Antibody Fv mutants against Xanthobacter tagetidis acyl-CoA thioesterase

Target, acyl-CoA thioesterase from Xanthobacter tagetidis: MERAQDSAGAPEPGAPVSLDIKVRFSDLDASGHLNNANIVKYIEEARILYYKTVTGMAIPRDLDHWVLAEILVSYRAVGRFDDDIRITIKVPWIKRSSAGWAFTLTRLADGALIAEGSGVHVHVDQATGRGSAIPDRWRQAILDHEGIATGAPAG

Starting Fv (heavy chain H: and light chain L:, each numbered sequentially): VH: QVQLVQSGGEVKKPGASVKVSCKASGYTFTSYDLSWVRQAPGQGLEWMGWIAPNSGYKNYEQKFQGRVTMTTDTSTGTAYMELRSLTSDDTAVYYCAREMPIVFGPPRPDDGQVWGQGTTVTVSS VL: DIQLTQSPDSLAVSLGERATINCKSSQSYLYDSPFKNSLAWYQQKPGQPPKLLIYWADKRESGVPDRFSGSGSGTDFTLTISSLQAEDVAVYYCQQEYQARDTFGGGTKVDIK

Predicted complex (target, then binder):
């Protein structure tokens, strides 16, 4: 059991979170290229994987506390039917109520950079809709995974 | 209307502790985070930490870890900052401040930052 | 771990003239936005608590006169008082949030020449 999990690519502490997605016919736009909107959806899938594996968030329940405030995507090359795309995602900074995301999308066959960019997720109080402190358990898990040094909360 | 009223000044001996209170009024206490900032005589501003009253989450500046405790009492709308093992270097005016929240629409007129009047703590032998 | 360096330490400006205060941060964000750039400017008059003037580098707090403006991005930020008034004599501090911690600059004292 343990050896099989290791051979299946068990994540190293601090390793970038990656998700591989095969471009399906339904993911194409009218020109036959991977739709720019589906690139944003692929990024969301990678972010959900990050939340599940790094922080242990209960999906979808805990997502209600997060709002995507910004996303910037630079489209570098077209994706095509049946391409295998690796989405790699990390958190370069985290504040009291917001966290910054960085991502790349790479075609596995030739290493081409399909897209890259960044975004901001804000933790919100559902009752007020305003930014609120990221729960310590999630914030600490992200800090530990990314290797970001900061002051720890005291009890 | 929105007010933060702090407890009165205190004189302490080295090694003692001080607990400063900050009474909030005119707004929903749990909707805003609070920060504590101090200023030694003739010196600049020094951030000590923040606390979120709705959850109890907090973060302290590293130099105060182990010496400071920030708490809130939501039933009275009061924040507290306790600093232990005082030295003469802790002589300062201590402020509480209500932080401006992140908002996604137009900011409300009353979302502005608000400061308490300050509490002078003097540590002398 | 962030440092904010203000310059000059003190400044004397004639009434009605422009005052310019600089703040250099040891940390840069890739893009400015209300959710990333937390650079703020504070005014403190003797015997008073600090007062927020500018947040998110260039947004004026409610009730702040329009002679106060903030600018800058990346690591270099400026507070400008376009026409100095007598009531503007104070110490000015920049402040920035990074990794859920706040840091203040060392302050700049503004006096009338």
């Amino acid at each position: 059991m343990e050896r099989a999990q290791d051979s299946a690519g068990a994540p190293e502490p601090g390793a970038p979170v990656s998700l591989d997605i095969k471009v399906r016919f339904s993911d194409l736009d009218a020109s036959g290229h991977l739709n720019n909107a589906n690139i944003v959806k692929y990024i969301e899938e990678a972010r959900i994987l990050y939340y599940k594996t790094v922080t242990g968030m209960a999906i979808p329940r805990d997502l209600d506390h997060w709002v995507l405030a910004e996303i910037l995507v630079s489209y570098r090359a077209v994706g095509r039917f049946d391409d295998d795309i690796r989405i790699t995602i990390k958190v370069p900074w985290i504040k009291r109520s917001s966290a910054g995301w960085a991502f790349t999308l790479t075609r596995l066959a030739d290493g081409a950079l399909i897209a890259e960019g960044s975004g901001v997720h804000v933790h919100v109080d559902q009752a007020t809709g305003r930014g609120s402190a990221i729960p310590d358990r999630w914030r600490q898990a992200i800090l530990d995974h990314e290797g970001i040094a900061t002051g720890a909360p005291a009890g | 209307q929105v007010q933060l009223v702090q407890s009165g000044g205190e004189v302490k001996k080295p090694g003692a502790s001080v607990k400063v209170s900050c009474k909030a009024s005119g707004y929903t206490f749990t909707s805003y985070d609070l920060s504590w900032v101090r200023q030694a005589p003739g010196q600049g501003l020094e951030w000590m930490g923040w606390i979120a009253p709705n959850s109890g989450y907090k973060n302290y500046e590293q130099k105060f870890q182990g010496r400071v405790t920030m708490t809130t009492d939501t039933s009275t709308g009061t924040a507290y900052m306790e600093l232990r093992s005082l030295t003469s270097d802790d002589t300062a005016v201590y402020y509480c401040a209500r932080e401006m929240p992140i908002v996604f629409g137009p900011p409300r007129p009353d979302d502005g930052q608000v400061w308490g009047q300050g509490t002078t703590v003097t540590v002398s032998s | 771990d962030i440092q904010l360096t203000q310059s000059p330490d003190s400044l004397a400006v004639s009434l009605g003239e422009r005052a310019t205060i600089n703040c250099k941060s040891s940390q840069s964000y890739l893009y400015d936005s209300p959710f990333k750039n937390s650079l703020a400017w504070y005014q403190q008059k003797p015997g008073q608590p600090p007062k927020l003037l500018i947040y998110w580098a260039d947004k004026r707090e409610s009730g702040v006169p329009d002679r106060f403006s903030g600018s800058g991005s990346g690591t270099d930020f400026t507070l400008t008082i376009s026409s100095l008034q007598a009531e503007d004599v104070a110490v000015y501090y920049c402040q920035q949030e990074y990794q859920a911690r706040d840091t203040f600059g060392g302050g700049t004292k503004v006096d009338i020449k």

Every structure and binding outcome here was computed, and none was measured.

1. The complex with the binder bearing L:R101Y was predicted to be looser than with the current lead, the starting Fv. L:Arg101, in CDR-L3, had only grazed target Thr150 and Gly151. Tyrosine replaced a flexible cation with a neutral ring, but the mutant could not be placed reliably on the target, and such faint contacts did not explain the loss.

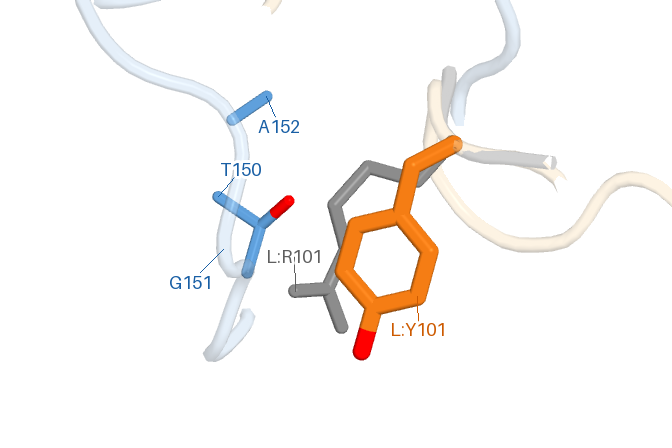
L:R101Y, with the old side chain in gray, the new one in orange, and target Thr150, Gly151 and Ala152 in blue. Only one of the repeated predictions is pictured each time, with dashes for its possible hydrogen bonds; the text follows the consensus of the predictions, so the two can differ.

2. The L:Y29M + L:S33D + L:F35Y mutant looked like a large step backward in the predictions. In the lead's CDR-L1, L:Tyr29 lay against target Trp93 and Lys95, L:Ser33 hydrogen-bonded to target Glu70, and L:Phe35 rested on target Ala69 and Glu70. An aspartate facing that glutamate may have been repelled, but with three mutations and no dependable model of the complex, none could be singled out.

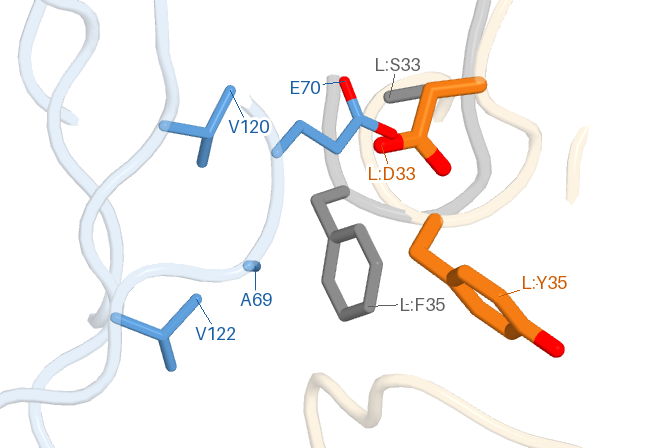
L:F35Y and L:S33D, overlaid on the lead's pose, with target Ala69, Glu70, Val120 and Val122.

3. Predicted binding after H:P53V was reduced relative to the current lead. H:Pro53, in CDR-H2, had no consistent contact with the target, and the mutant's binding position was uncertain. The contacts offered no explanation, although proline restricts the backbone and may have helped shape the loop.

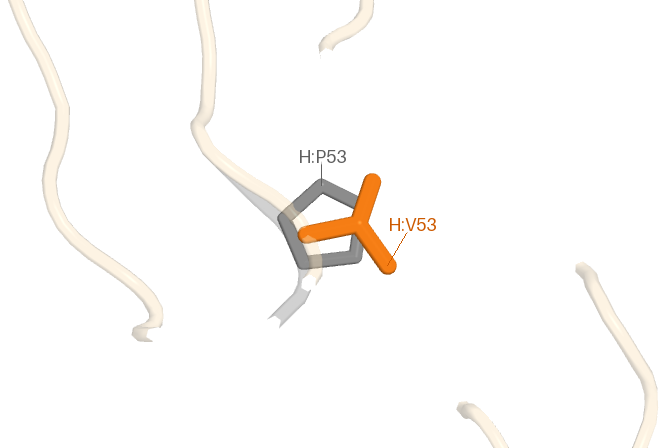
H:P53V, with no target residue near enough to be drawn.

4. Much weaker binding than the current lead's was computed for H:S31N + H:N59D + H:D111G. Target Arg130 had formed a hydrogen bond with the backbone of H:Ser31 in CDR-H1 and a salt bridge with H:Asp111 in CDR-H3, while H:Asn59 in CDR-H2 just brushed target Gly151. No trustworthy complex emerged for the mutant. Glycine cannot form the salt bridge, a plausible cost that could not be separated from the other two mutations.

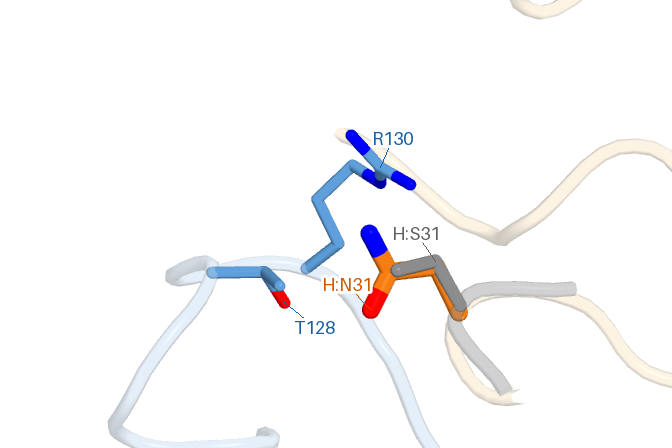
H:S31N, overlaid on the lead's pose, with target Thr128 and Arg130.

5. The H:K58Y + L:S33K + L:S38E mutant was expected to bind far less tightly than the current lead. H:Lys58 in CDR-H2 and L:Ser38 in CDR-L1 had made marginal contact with target Pro153 and Lys95, respectively, and L:Ser33 had hydrogen-bonded to target Glu70. Both new light-chain charges looked complementary on paper, yet the mutant found no convincing placement. One possibility was that lysine was too long to stand in for the small serine at L:33.

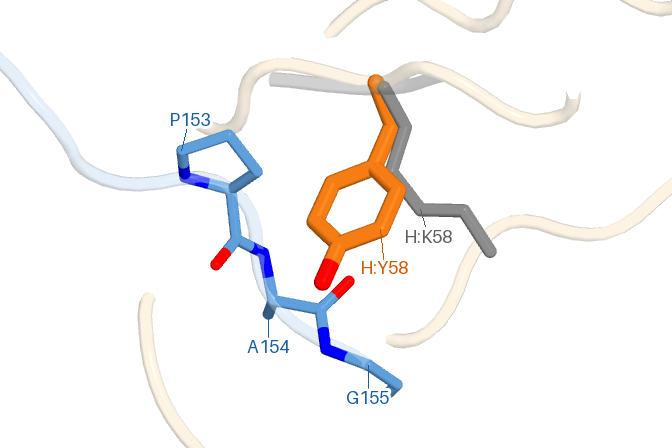
H:K58Y, overlaid on the lead's pose, with target Pro153, Ala154 and Gly155.

6. With H:Y32E + L:N37G + L:E97Y, the modelled complex was much looser than with the current lead. H:Tyr32 in CDR-H1 had only skimmed target Arg130, as L:Asn37 in CDR-L1 had target Lys95. L:Glu97 in CDR-L3 was more involved, lying against target Lys95 and hydrogen-bonding to the backbone of target Arg96. Losing an acid beside this basic loop may have hurt, as may the added flexibility of glycine, but the new contacts could not be established.

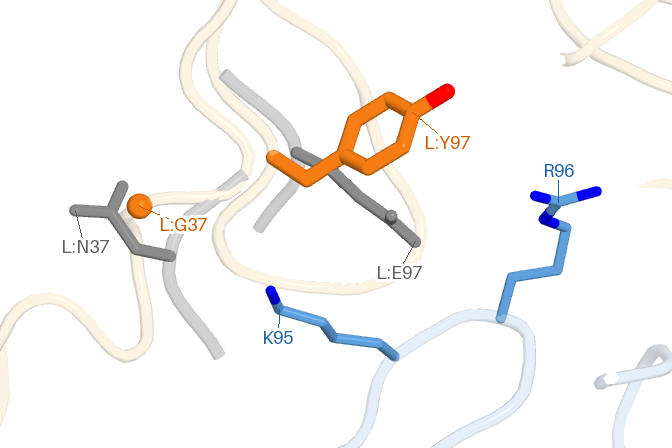
L:E97Y and L:N37G, overlaid on the lead's pose, with target Lys95 and Arg96.

7. As modelled, the H:Y57T + L:K36A + L:R101P mutant looked like a step backward. H:Tyr57 in CDR-H2 had covered target Ala133 through Asp136. L:Lys36 in CDR-L1 had leaned on target Trp93 and Val120, with a hydrogen bond from its backbone to target Lys95, and L:Arg101 had sat at the edge of the interface. Two side chains shrank and CDR-L3 gained a rigid proline, but without a reliable complex their effects could not be told apart.

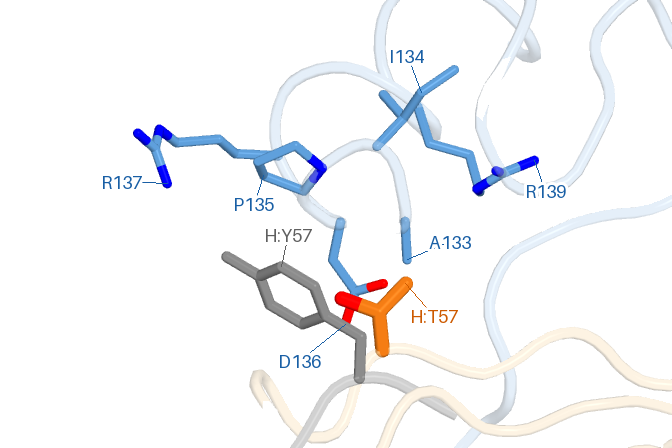
H:Y57T with target Ala133 through Arg137 and Arg139.

8. Binding after H:Y57F was predicted to fall below that of the current lead, still the starting Fv. Phenylalanine kept the ring that had lain along target Ala133 through Asp136 and lacked only the hydroxyl. This suggested that the position preferred a polar group, although the mutant's placement was too uncertain to show why.

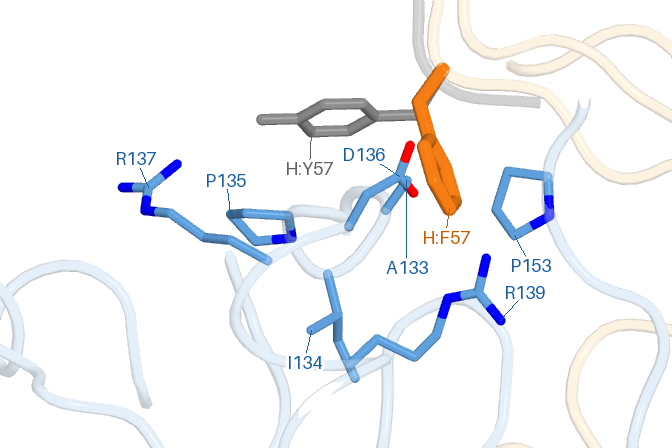
H:Y57F, overlaid on the lead's pose, with target Ala133 through Arg137, Arg139 and Pro153.

9. The computed result for H:I102T + L:F35K + L:S38Y was weaker binding than the current lead's. H:Ile102 in CDR-H3 had packed against target Val122 and shared a main-chain hydrogen bond with target Gly131. L:Phe35 had covered target Ala69 and Glu70, while L:Ser38 scarcely reached target Lys95. Making two hydrophobic side chains polar may have cost nonpolar packing, but no dependable structure confirmed this or excluded an effect of the bulky tyrosine.

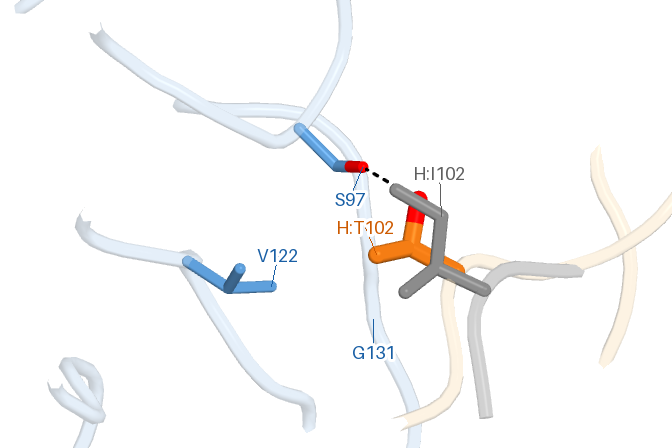
H:I102T with target Ser97, Val122 and Gly131.

10. The L:K36A mutant was expected to bind more tightly than the current lead, and it took over that role. L:Ala36 gave up the lysine's contact with target Val120 but kept the packing on target Trp93 and the backbone hydrogen bond to target Lys95. Nearby, L:Tyr31 gained contact with target Ser118. Removing a long cation near target Lys95 may have eased crowding or repulsion. The same mutation had been part of mutant 7, where its companions apparently masked the benefit.

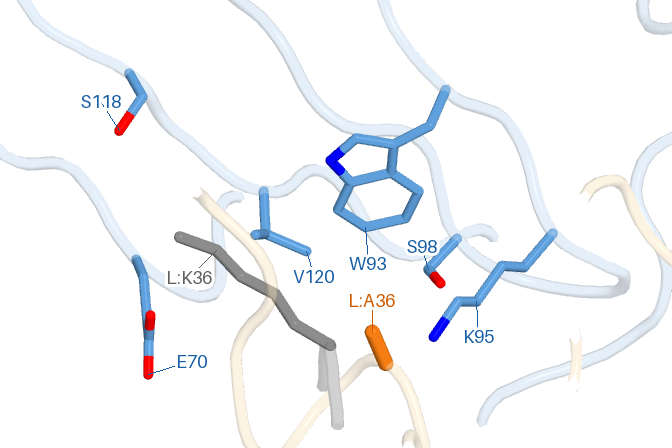
L:K36A with target Glu70, Trp93, Lys95, Ser98, Ser118 and Val120.

11. Adding H:Y57D + L:S38D + L:R101Y gave a complex predicted to be tighter than with the current lead, and all three were carried forward alongside L:K36A. L:Asp38 formed a salt bridge with target Lys95, which the serine had hardly reached. L:Tyr101 packed against target Thr150, replacing the arginine's hydrogen bond to that residue's backbone in the lead. H:Asp57 kept contact with target Pro135 and Asp136, despite the latter's like charge. The new salt bridge was a plausible source of the gain, especially as L:R101Y alone had set back the starting Fv, but no mutant isolated it.

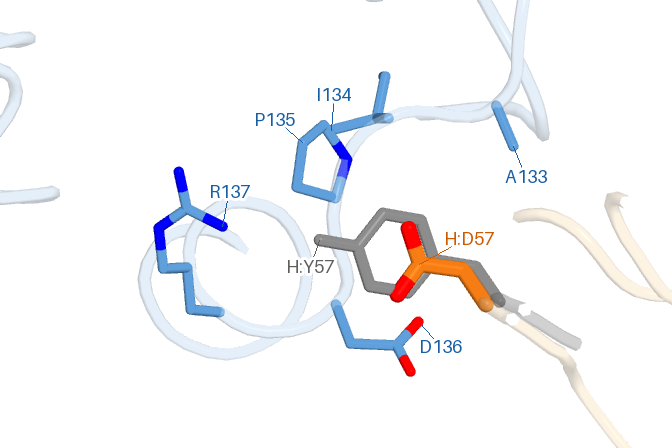
H:Y57D with target Ala133 through Arg137.

12. In the predictions, the H:D57Y + L:Q99N + L:Y101R mutant looked like a major setback from the current lead. L:Gln99 in CDR-L3 had packed against target Trp93 and Ile148 and hydrogen-bonded to the backbone of target Ile94. Asparagine, one methylene shorter, made only glancing contacts, and neighbouring L:Ala100 lost both its main-chain bond to target Ile94 and its contact with target Lys95. The restored L:Arg101 merely grazed target Thr150. Added contacts from H:Tyr57 to target Ala133 and from H:Phe104 to target Val124 did not compensate. The glutamine's reach probably mattered, though the two reversions may have contributed.

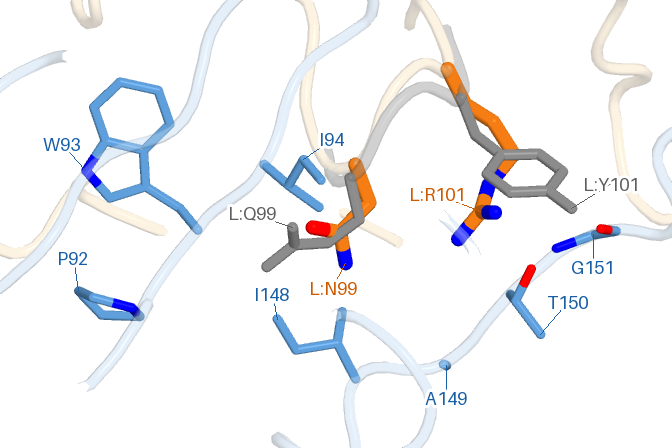
L:Q99N and L:Y101R with target Pro92 through Ile94 and Ile148 through Gly151.

13. Modelled binding after L:Y31W + L:S33I + L:A100D was reduced relative to the current lead. L:Trp31 in CDR-L1 kept the tyrosine's contact with target Ser118 and spread onto target Pro92, Trp93 and Gly100 through Ala102. L:Asp100 kept the main-chain bond to target Ile94 and traded packing on target Lys95 for a salt bridge with target Arg139. L:Ile33, however, lost the hydrogen bond to target Glu70 and made little contact in return. Taking a polar partner from that carboxylate may have outweighed the gains, though any of the three mutations could have carried a cost.

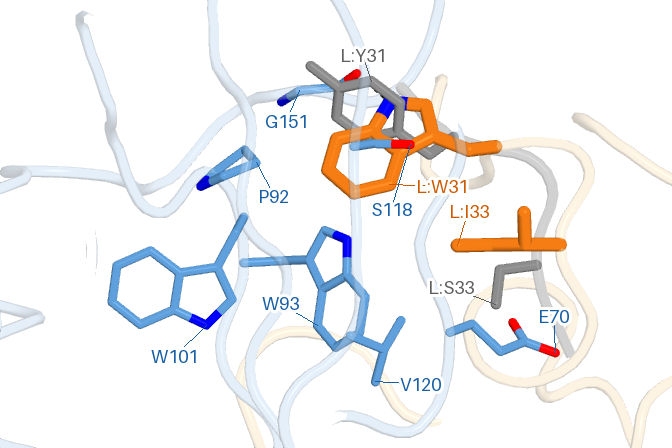
L:Y31W and L:S33I with target Glu70, Pro92, Trp93, Trp101, Ser118 and Val120.

14. Essentially unaltered binding was computed for L:A36H, and the current lead kept its alanine. L:His36 retained the backbone hydrogen bond to target Lys95 but no longer packed against target Trp93. Since histidine is mostly neutral, this fitted the idea that lysine's charge or length had been the liability here.

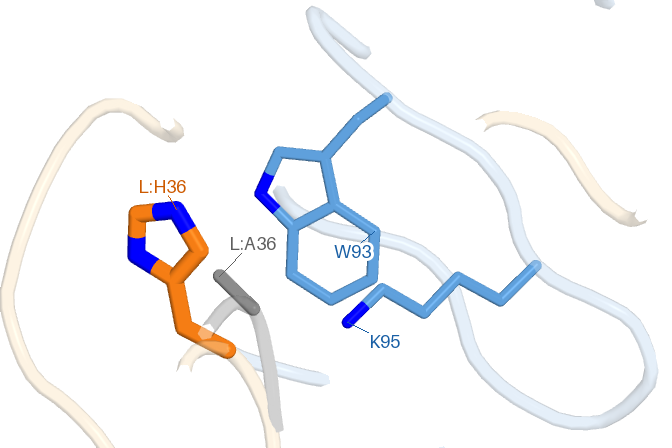
L:A36H with target Trp93 and Lys95.

15. The L:F35L mutant was expected to bind about as well as the current lead and was not carried forward. In that lead, L:Phe35 lay on target Ala69, Val120 and Val122. Leucine kept only Val120 of these but added a backbone hydrogen bond to target Lys95. Elsewhere, H:Tyr32 gained contact with target Arg130, and H:Gln62 with target Gly151. These additions may have balanced the smaller hydrophobic footprint.

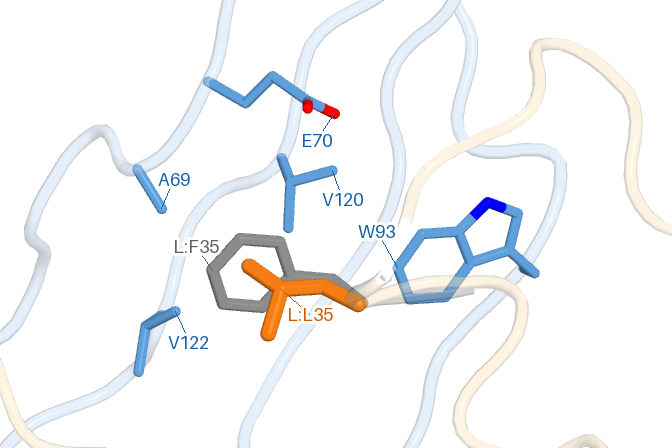
L:F35L with target Ala69, Glu70, Trp93, Val120 and Val122.

The best design overall was mutant 11, carrying H:Y57D + L:K36A + L:S38D + L:R101Y. It was predicted to bind far better than the starting Fv, with moderate confidence in the modelled interface.

Final sequence: VH: QVQLVQSGGEVKKPGASVKVSCKASGYTFTSYDLSWVRQAPGQGLEWMGWIAPNSGDKNYEQKFQGRVTMTTDTSTGTAYMELRSLTSDDTAVYYCAREMPIVFGPPRPDDGQVWGQGTTVTVSS VL: DIQLTQSPDSLAVSLGERATINCKSSQSYLYDSPFANDLAWYQQKPGQPPKLLIYWADKRESGVPDRFSGSGSGTDFTLTISSLQAEDVAVYYCQQEYQAYDTFGGGTKVDIK

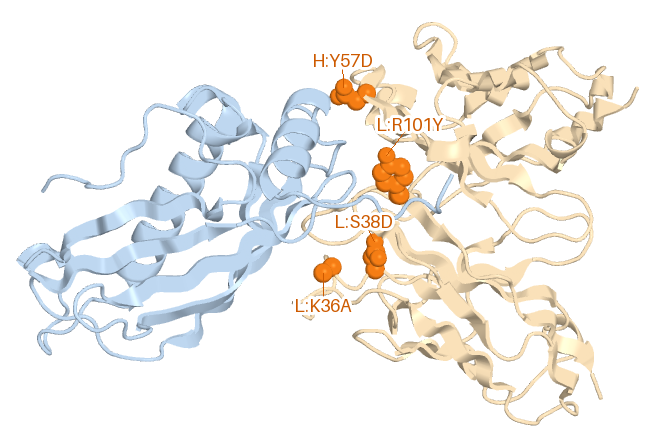
The whole final complex, with the target in pale blue, the binder in pale orange and the side chains that differ from the start as orange spheres.

The predictions favored a binder that met the target's basic loop residues with acids: L:Asp38 and L:Glu97 at Lys95, H:Asp33 at Arg96, and H:Asp111 at Arg130. They also favored hydrogen bonds to the backbone of target Ile94, from a full-length glutamine at L:99 and the main chain of L:Ala100. Hydrophobic side chains at H:102, H:104 and L:35 covered the target patch of Val67, Ala69, Val120 and Val122, with leucine serving about as well as phenylalanine at L:35. Aromatic packing came from H:Trp50 on target Arg96 and L:Tyr29 on target Trp93.

Elsewhere, the predictions favored a small hydrogen-bonding serine at L:33 for target Glu70, alanine or histidine over lysine at L:36, proline over valine at H:53, and a polar group at H:57. Changes to avoid, on the evidence of combined mutations only, were shortening L:Gln99, replacing L:Ser33, removing the acids at L:97 and H:111, and putting polar side chains on the hydrophobic patch. Extra contacts alone did not ensure tighter predicted binding when an existing hydrogen bond was lost.